Biochemist: The target is an excisionase family DNA binding domain-containing protein from Campylobacter ureolyticus, or possibly one domain of it: MENTITKQTPRMLRASQVAKLYSVSIPTVWRLVASGKLKTIKPTANITLFKADEVDEFFTTDIRTDKKD

The starting binder is a nanobody: QVQLVESGGGSVQAGGSLRLSCAASGYTDDIYRVAWFRQAPGKGDERVAVIITGIGITNYADSVKGRFTISQDNAKNTVYLQMNSLKPEDTALYYCASQDFTYGRRTPVNWGQGTQVTVSS

Structure prediction before any mutation:
């Protein structure tokens, strides 16, 4: 097996990849940014990225529940 | 501040249908999580279905897939659970819960009071 030894880096996604991964439209991805649900990273003026871990956490549909009363 | 009110429970024969409603108030935007849970006598809570409002992403427990549908009406801040092909084992107290998620942080859970569903054979 050929491997390049690299340091572990966060997986980064473009808006189209987020949309495809979670079956939402690209405008929906931008609506999530505008409403404060997802954050963007702009390494250059022409590139906008999302941290995959943060996207995955948002799209985890569970609710953390406490005992009622 | 956030308040949830359930309605639509009742008694129905096996094979029948019911629609539950969860009316939410106190949210400032249209994107938050709502889930339906149920508690049958002598059993723990089961998460039945979840929706992320505003964007319509859903998830279902295996026990209800294909029979139950969660949906929303943003104009009324109401989430519905359409329950079809009901079975006696669906008998439970059904209650809704909501939670916001912003910038990687979850808010405390808001609970409804519950509505009883009884399915007889």
């Amino acid at each position: 097996m050929e491997n390049t030894i690299t340091k572990q880096t966060p997986r980064m996604l473009r808006a189209s990849q987020v949309a495809k991964l979670y079956s939402v439209s690209i405008p929906t991805v931008w609506r999530l940014v505008a409403s404060g649900k997802l954050k963007t990273i702009k390494p250059t003026a022409n590139i906008t990225l999302f941290k995959a871990d943060e996207v995955d956490e948002f799209f985890t549909t569970d609710i953390r529940t406490d005992k009622k009363d | 501040q956030v308040q949830l009110v359930e309605s639509g429970g009742g008694s129905v024969q096996a094979g029948g249908s019911l629609r539950l409603s969860c009316a939410a108030s106190g949210y400032t935007d249209d994107i938050y999580r709502v889930a339906w849970f149920r508690q049958a006598p002598g059993k723990g809570d089961e998460r039945v279905a979840v929706i992320i409002t505003g964007i319509g992403i859903t998830n279902y427990a295996d026990s209800v897939k294909g029979r139950f549908t969660i949906s929303q009406d943003n104009a009324k801040n109401t989430v519905y659970l359409q329950m079809n092909s009901l079975k006696p084992e669906d008998t439970a107290l059904y209650y809704c819960a909501s939670q916001d998620f912003t910038y990687g942080r979850r808010t405390p859970v808001n609970w409804g009071q519950g509505t009883q569903v009884t399915v007889s054979s």

Where do they meet?

Structural biologist: Every structure here is computed, and every verdict on binding comes from a predicted score for the interface, not a measurement. Numbering runs sequentially along each chain, without an antibody scheme. The target offers a hydrophobic patch at helical residues Leu32 and Phe58, a loop bearing Lys37, and another loop including Thr60 to Thr65. The binder's Ile31, Ile55 and Phe101 cover the patch, while its Asp29 and Asp100 form salt bridges with target Lys37.

Biochemist: What does serine in place of the binder's Val109 do?

Structural biologist: Predicted binding is about unchanged, so the starting design remains the current lead. In CDR3, valine rests against target Ile63 and Thr65, which serine only grazes. That nonpolar contact appears dispensable.

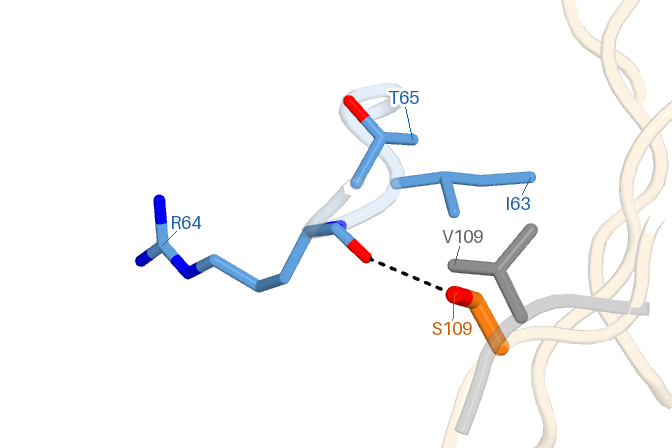
Serine (orange) in place of Val109 (gray), with target Ile63, Arg64 and Thr65 (blue). Throughout, dashed lines are the polar contacts of just the one model drawn; the discussion ignores those that don't recur across predictions.

Biochemist: And phenylalanine in place of Ile55, isoleucine in place of Phe101 and phenylalanine in place of Tyr103?

Structural biologist: This variant is far less likely to bind, by the model, and cannot be placed reliably. In the current lead, Ile55 of CDR2 covers target Thr28, Leu32 and Phe58; in CDR3, Phe101 meets target Glu57 and Phe58, and Tyr103 meets target Gly36 and Lys39. The swaps' effects cannot be separated here.

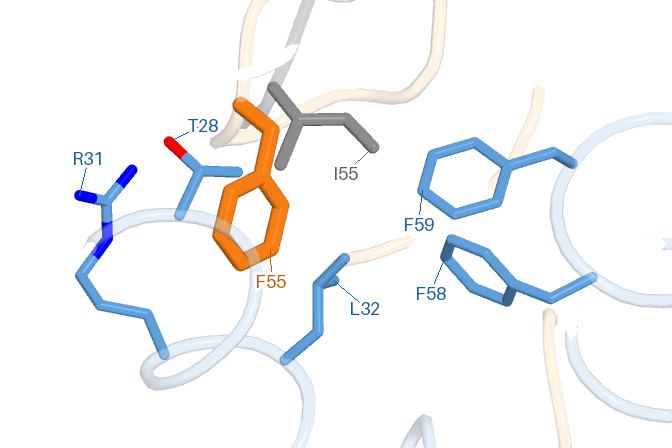
Phenylalanine in place of Ile55, with target Thr28, Leu32 and Phe58.

Biochemist: What about tyrosine in place of Asp29?

Structural biologist: It is roughly level by the score and is not kept. This CDR1 position gives up its salt bridge to target Lys37, suggesting that the charge pair is not essential here.

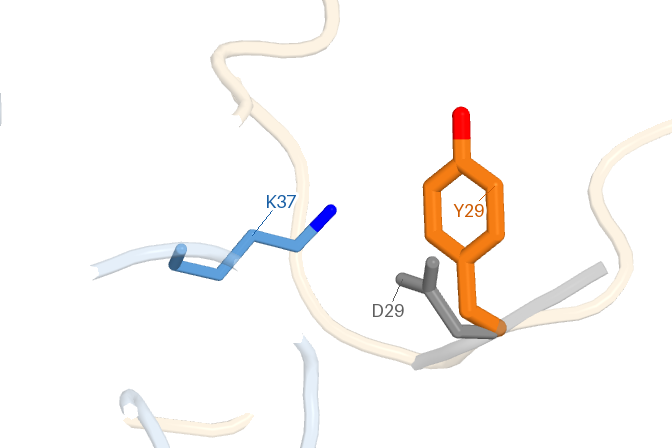
Tyrosine in place of Asp29, with target Lys37.

Biochemist: Serine in place of Ile55?

Structural biologist: That is predicted to impair binding severely, and no dependable complex emerges. A small polar side chain presumably cannot cover target Thr28, Leu32 and Phe58 as isoleucine does.

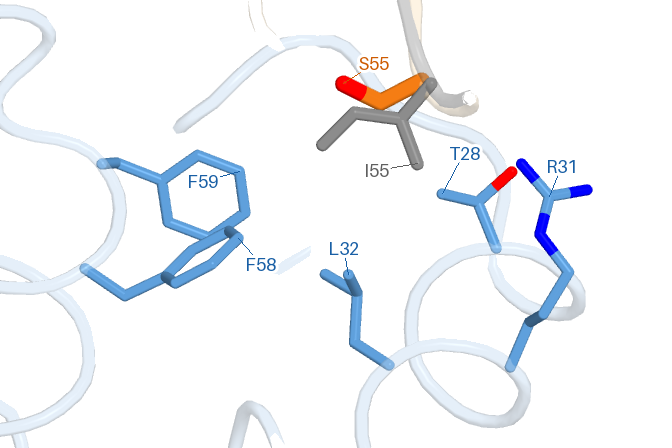
Serine in place of Ile55, overlaid on the earlier pose, with target Thr28, Leu32 and Phe58.

Biochemist: How about tyrosine in place of Arg33, with serine in place of Val50?

Structural biologist: The pair is predicted to improve binding, and this becomes the current lead. In CDR1, arginine hydrogen-bonds to the backbone of target Phe58 and Thr60. Tyrosine keeps the first bond and lays its ring against target Phe58 and Thr61. In CDR2, Ser50 adds a hydrogen bond to that threonine, and binder Ile31 now reaches target Phe58. Fuller burial of that ring may help, though neither swap is isolated.

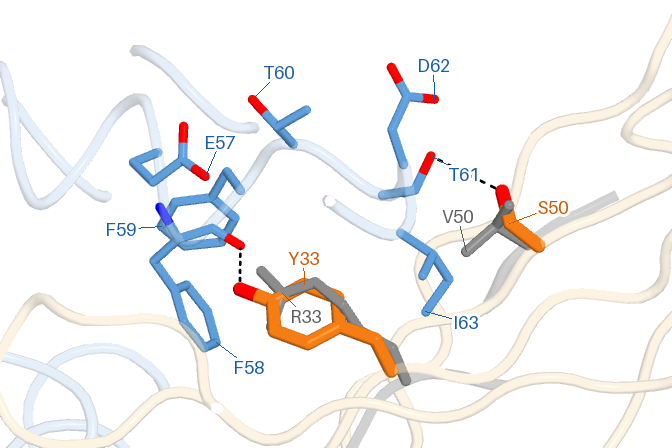
Tyrosine in place of Arg33 and serine in place of Val50, with target Glu57 through Ile63.

Biochemist: Phenylalanine in place of Tyr33, with alanine in place of Phe101?

Structural biologist: The result is inferior by the score. Without its hydroxyl, position 33 loses the bond to the target's Phe58 backbone. Alanine only brushes the surface where Phe101 presses on target Lys37, Glu57 and Phe58. Either loss could matter.

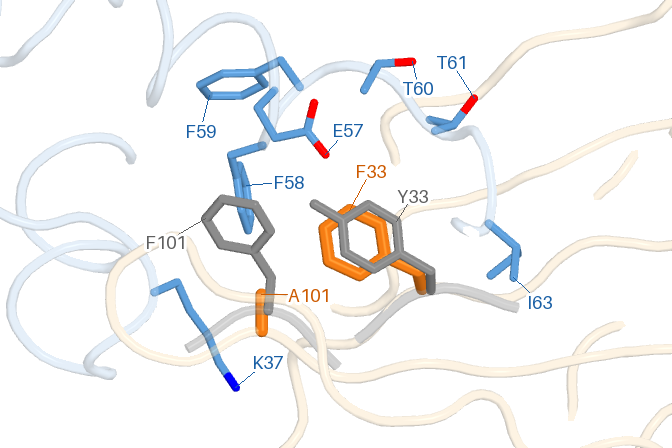
Phenylalanine in place of Tyr33 and alanine in place of Phe101, with target Lys37, Glu57 and Phe58.

Biochemist: What does glycine in place of Tyr103 do?

Structural biologist: This variant is expected to be a stronger binder and takes over as the current lead. Tyrosine's backbone hydrogen bond with target Gly36 disappears, and glycine only skims target Gly36, Lys39 and Glu54. The contacts don't explain the gain; perhaps glycine lets CDR3 settle with less strain.

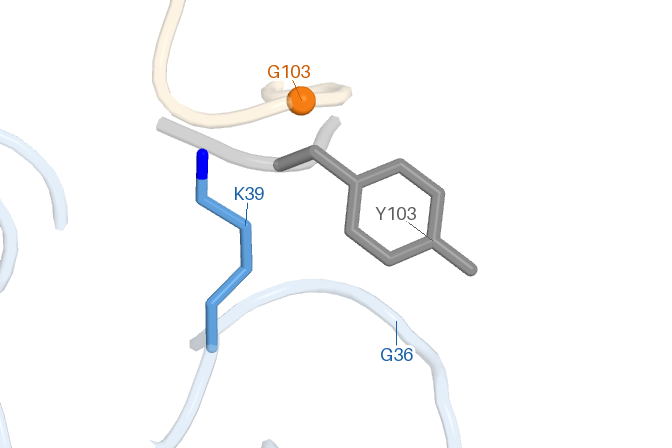
Glycine in place of Tyr103, with target Gly36 and Lys39.

Biochemist: Phenylalanine in place of Thr102?

Structural biologist: The predicted effect is neutral, and the current lead stands. Threonine has no lasting target contact at this CDR3 position, and the ring scarcely reaches target Gly36, so it probably has little to bury.

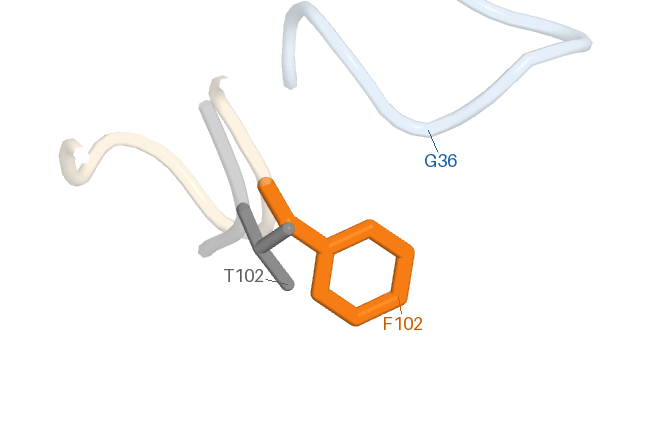
Phenylalanine in place of Thr102, with target Gly36.

Biochemist: And lysine in place of Tyr33?

Structural biologist: That swap is predicted to impair binding. Lysine hydrogen-bonds to the backbone of target Phe58 and Thr61, but binder Ile31 loses touch with the former and binder Ser50 loses its bond to the latter. A rigid ring may organize this region better than a flexible, charged chain.

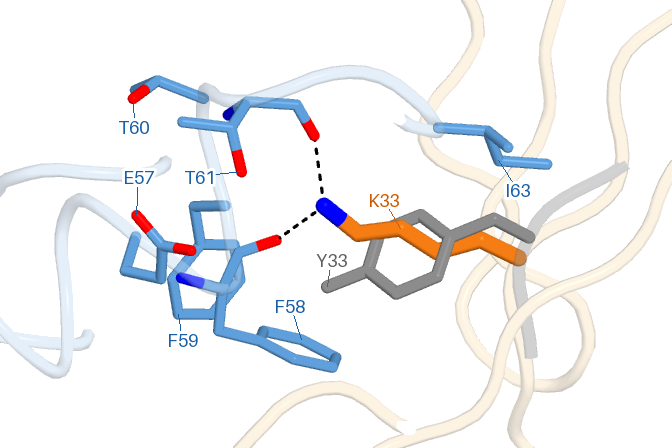
Lysine in place of Tyr33, with target Phe58, Thr61 and Ile63.

Biochemist: Valine in place of Ser50, with phenylalanine in place of Thr102?

Structural biologist: The predicted effect is negative. Valine still touches target Thr61 but cannot hydrogen-bond through its side chain, and binder Tyr33 and Ile52 lose contact with that threonine. Since Phe102 alone is neutral, valine is the likelier cause.

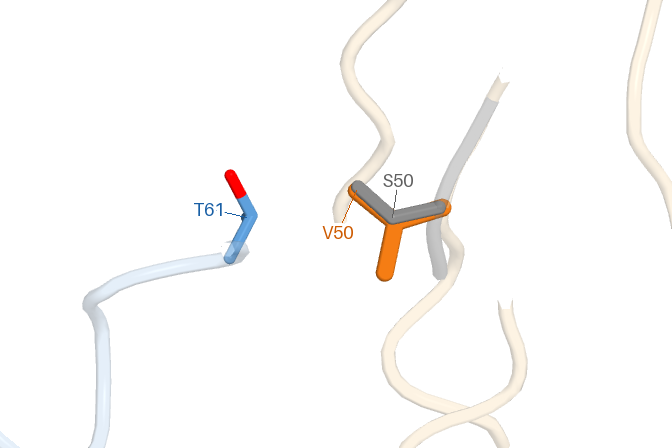
Valine in place of Ser50, with target Thr61.

Biochemist: What about methionine in place of Val34, valine in place of Ser50 and phenylalanine in place of Thr102?

Structural biologist: This variant is superior by the score, and all three swaps enter the current lead. Val50 trades serine's hydrogen bond for close contact with both Thr61 and Asp62 of the target, while Met34 in CDR1 and Phe102 make no persistent target contact. Only Met34 distinguishes this from the previous variant, so it makes the difference in this setting, perhaps by adjusting the nanobody's internal packing.

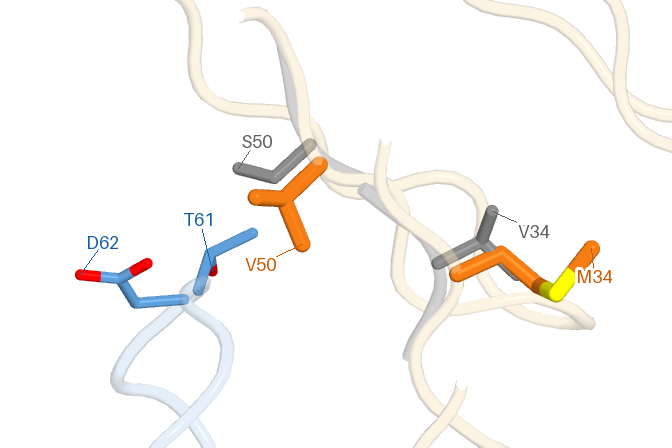
Valine in place of Ser50 and methionine in place of Val34, with target Thr61 and Asp62.

Biochemist: Phenylalanine in place of Ile31?

Structural biologist: It is expected to be a much weaker binder, with no trustworthy placement. Ile31, in CDR1, nestles among target Leu32, Lys37 and Phe58, and its backbone hydrogen-bonds to that lysine. An aromatic ring may be too bulky for the space.

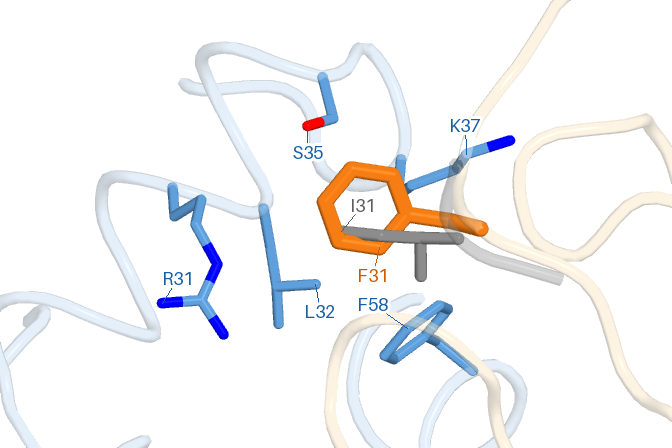
Phenylalanine in place of Ile31, overlaid on the earlier pose, with target Leu32, Lys37 and Phe58.

Biochemist: Isoleucine in place of Asp29, histidine in place of Ile57 and isoleucine in place of Arg106?

Structural biologist: Together they are predicted to impair binding greatly. Arg106 in CDR3 forms a salt bridge with target Glu57 and hydrogen-bonds to the backbone of target Glu57, Thr60 and Asp62; isoleucine only leans on target Arg64. Position 29 also loses its salt bridge, while His57 in CDR2 gains a bond to the target's Tyr22 backbone. The lost arginine network is a plausible cause, but is not isolated.

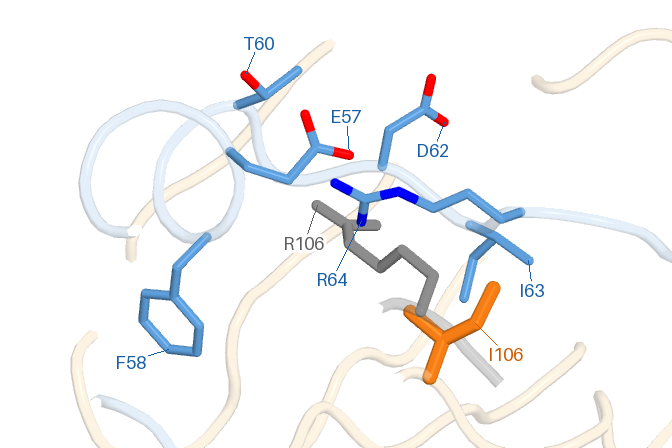
Isoleucine in place of Arg106, with target Glu57, Thr60, Asp62 and Arg64.

Biochemist: How about aspartate in place of Ile31, arginine in place of Tyr33 and phenylalanine in place of Gly103?

Structural biologist: That combination is far inferior by the score. Aspartate pairs with target Arg31 but gives up isoleucine's contacts with target Lys37 and Phe58. Arg33 bonds to the target backbone at Phe58 and Thr60, as Phe103 does at Gly36. Putting charge beside the hydrophobic patch may cost more than those bonds return, though any of the swaps could contribute.

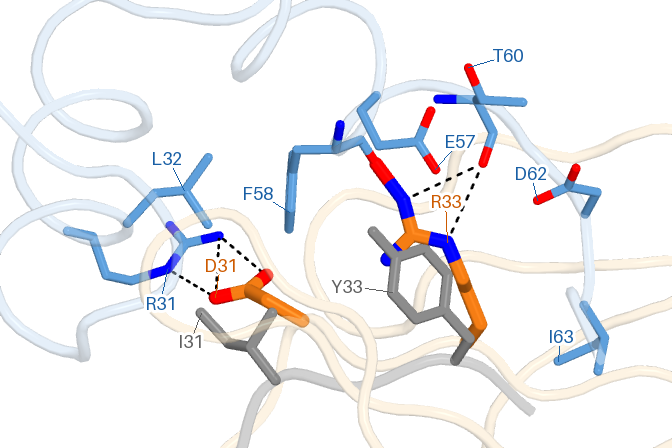
Arginine in place of Tyr33 and aspartate in place of Ile31, with target Arg31, Leu32 and Phe58.

Biochemist: Arginine in place of Tyr33, valine in place of Phe101 and tyrosine in place of Gly103?

Structural biologist: By the model, this variant is much less likely to bind. Arginine keeps the bond to the target's Phe58 backbone but rests on target Ile63 instead, and valine loses Phe101's contact with target Glu54. Tyr103 spreads along target Gly36 to Lys39 without rescuing the design. Removing both rings beside target Phe58 may be part of the problem.

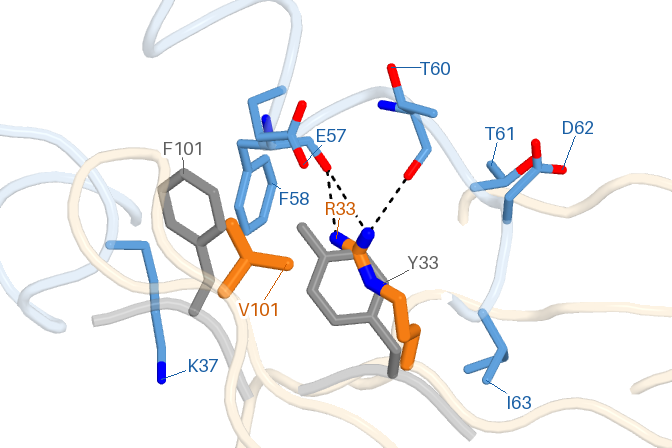
Arginine in place of Tyr33 and valine in place of Phe101, with target Glu57, Phe58 and Ile63.

Biochemist: Tryptophan in place of Ile31?

Structural biologist: The predicted effect is strongly negative, and the model finds no convincing arrangement. As with phenylalanine, the niche between target Leu32, Lys37 and Phe58 seems too tight for a ring.

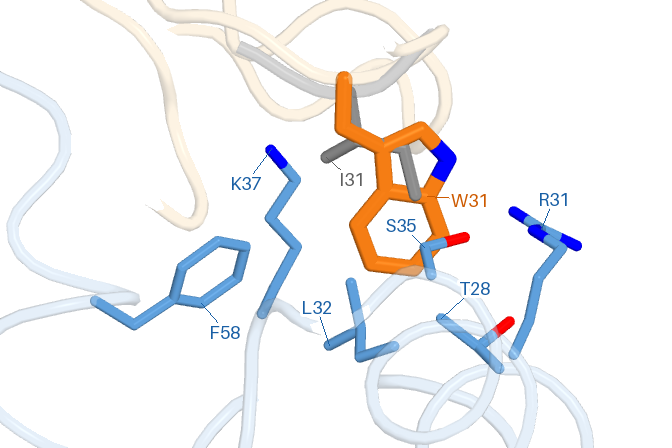
Tryptophan in place of Ile31, overlaid on the earlier pose, with target Leu32, Lys37 and Phe58.

Biochemist: And serine in place of Ile31, leucine in place of Phe101 and leucine in place of Gly104?

Structural biologist: A far weaker binder is expected, its position too uncertain to read contacts from. The first two swaps shrink side chains that cover target Phe58, while the third adds bulk where CDR3 passes target Lys39 and Glu54. Any of them might be responsible.

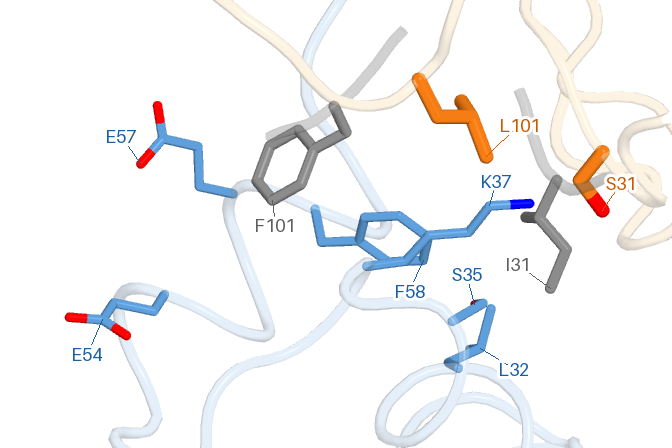
Leucine in place of Phe101 and serine in place of Ile31, with target Leu32, Glu54 and Phe58.

Biochemist: Leucine in place of Asp29, lysine in place of Tyr33 and asparagine in place of Gly103?

Structural biologist: By the score, this is greatly inferior. Leucine drops the salt bridge to target Lys37, though binder Asp30 picks one up. Lys33 pairs with target Asp62, and Asn103 makes a backbone bond with target Gly36. However, neither position 33 nor binder Ile31 now lies against target Phe58, which suggests that new polar bonds are a poor substitute for covering it.

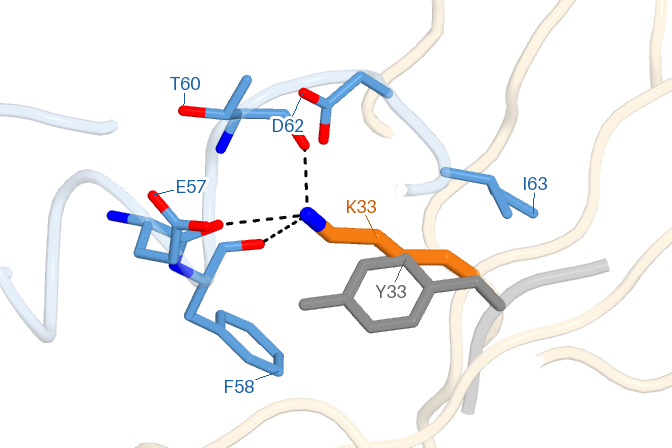
Lysine in place of Tyr33, with target Glu57, Phe58, Thr60 and Asp62.

Biochemist: What about glutamate in place of Asp29, with proline in place of Gly103?

Structural biologist: The pair is predicted to impair binding sharply. Glutamate preserves the salt bridge to target Lys37. Proline presses against target Lys37, Leu38 and Lys39, and binder Ile31 loses contact with target Phe58. Stiffening CDR3 seems the likelier cause, although the swaps are not separated.

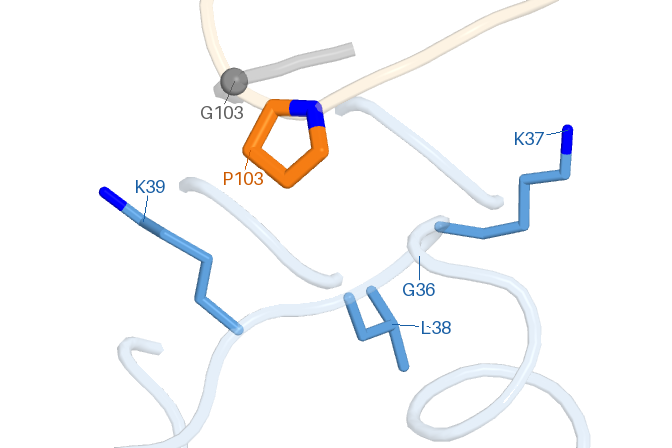
Proline in place of Gly103, with target Gly36 through Lys39.

Biochemist: Which design comes out best overall?

Structural biologist: The one carrying Tyr33, Met34, Phe102 and Gly103, with position 50 back at its original valine. It is expected to be a much stronger binder than the starting design: QVQLVESGGGSVQAGGSLRLSCAASGYTDDIYYMAWFRQAPGKGDERVAVIITGIGITNYADSVKGRFTISQDNAKNTVYLQMNSLKPEDTALYYCASQDFFGGRRTPVNWGQGTQVTVSS

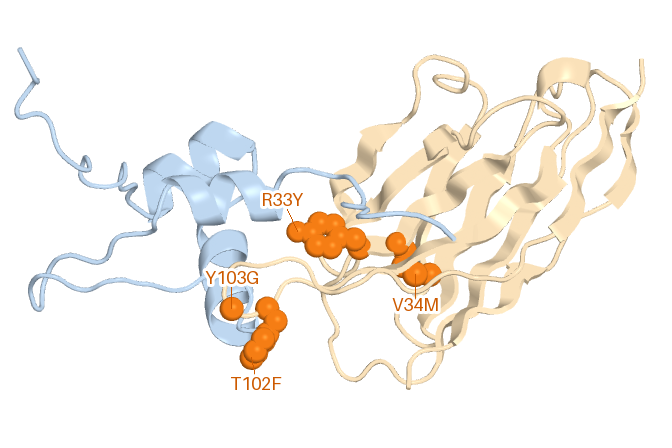
The whole final complex, with the target pale blue, the binder pale orange and side chains that differ from the start as orange spheres.

Biochemist: So what does this target want from a binder?

Structural biologist: The predictions favor snug, nonpolar cover for target Leu32 and Phe58. On the binder, that means isoleucine at 31 and 55, tyrosine at 33 for both its ring and its hydrogen bond, and probably phenylalanine at 101. They also favor glycine at 103 and, with valine at 50, methionine at 34; without that methionine, serine appears to suit 50 better. Arg106 looks worth keeping for its bonds to target Glu57 and the neighboring backbone, though it is never changed alone. Binder positions 29, 102 and 109 each tolerate the single swap tried.

The predictions argue against aromatic bulk at 31, serine at 55 and lysine at 33, and, less certainly, against polar residues at 31 or proline at 103. Extra polar bonds do not appear to make up for uncovering the target's Phe58.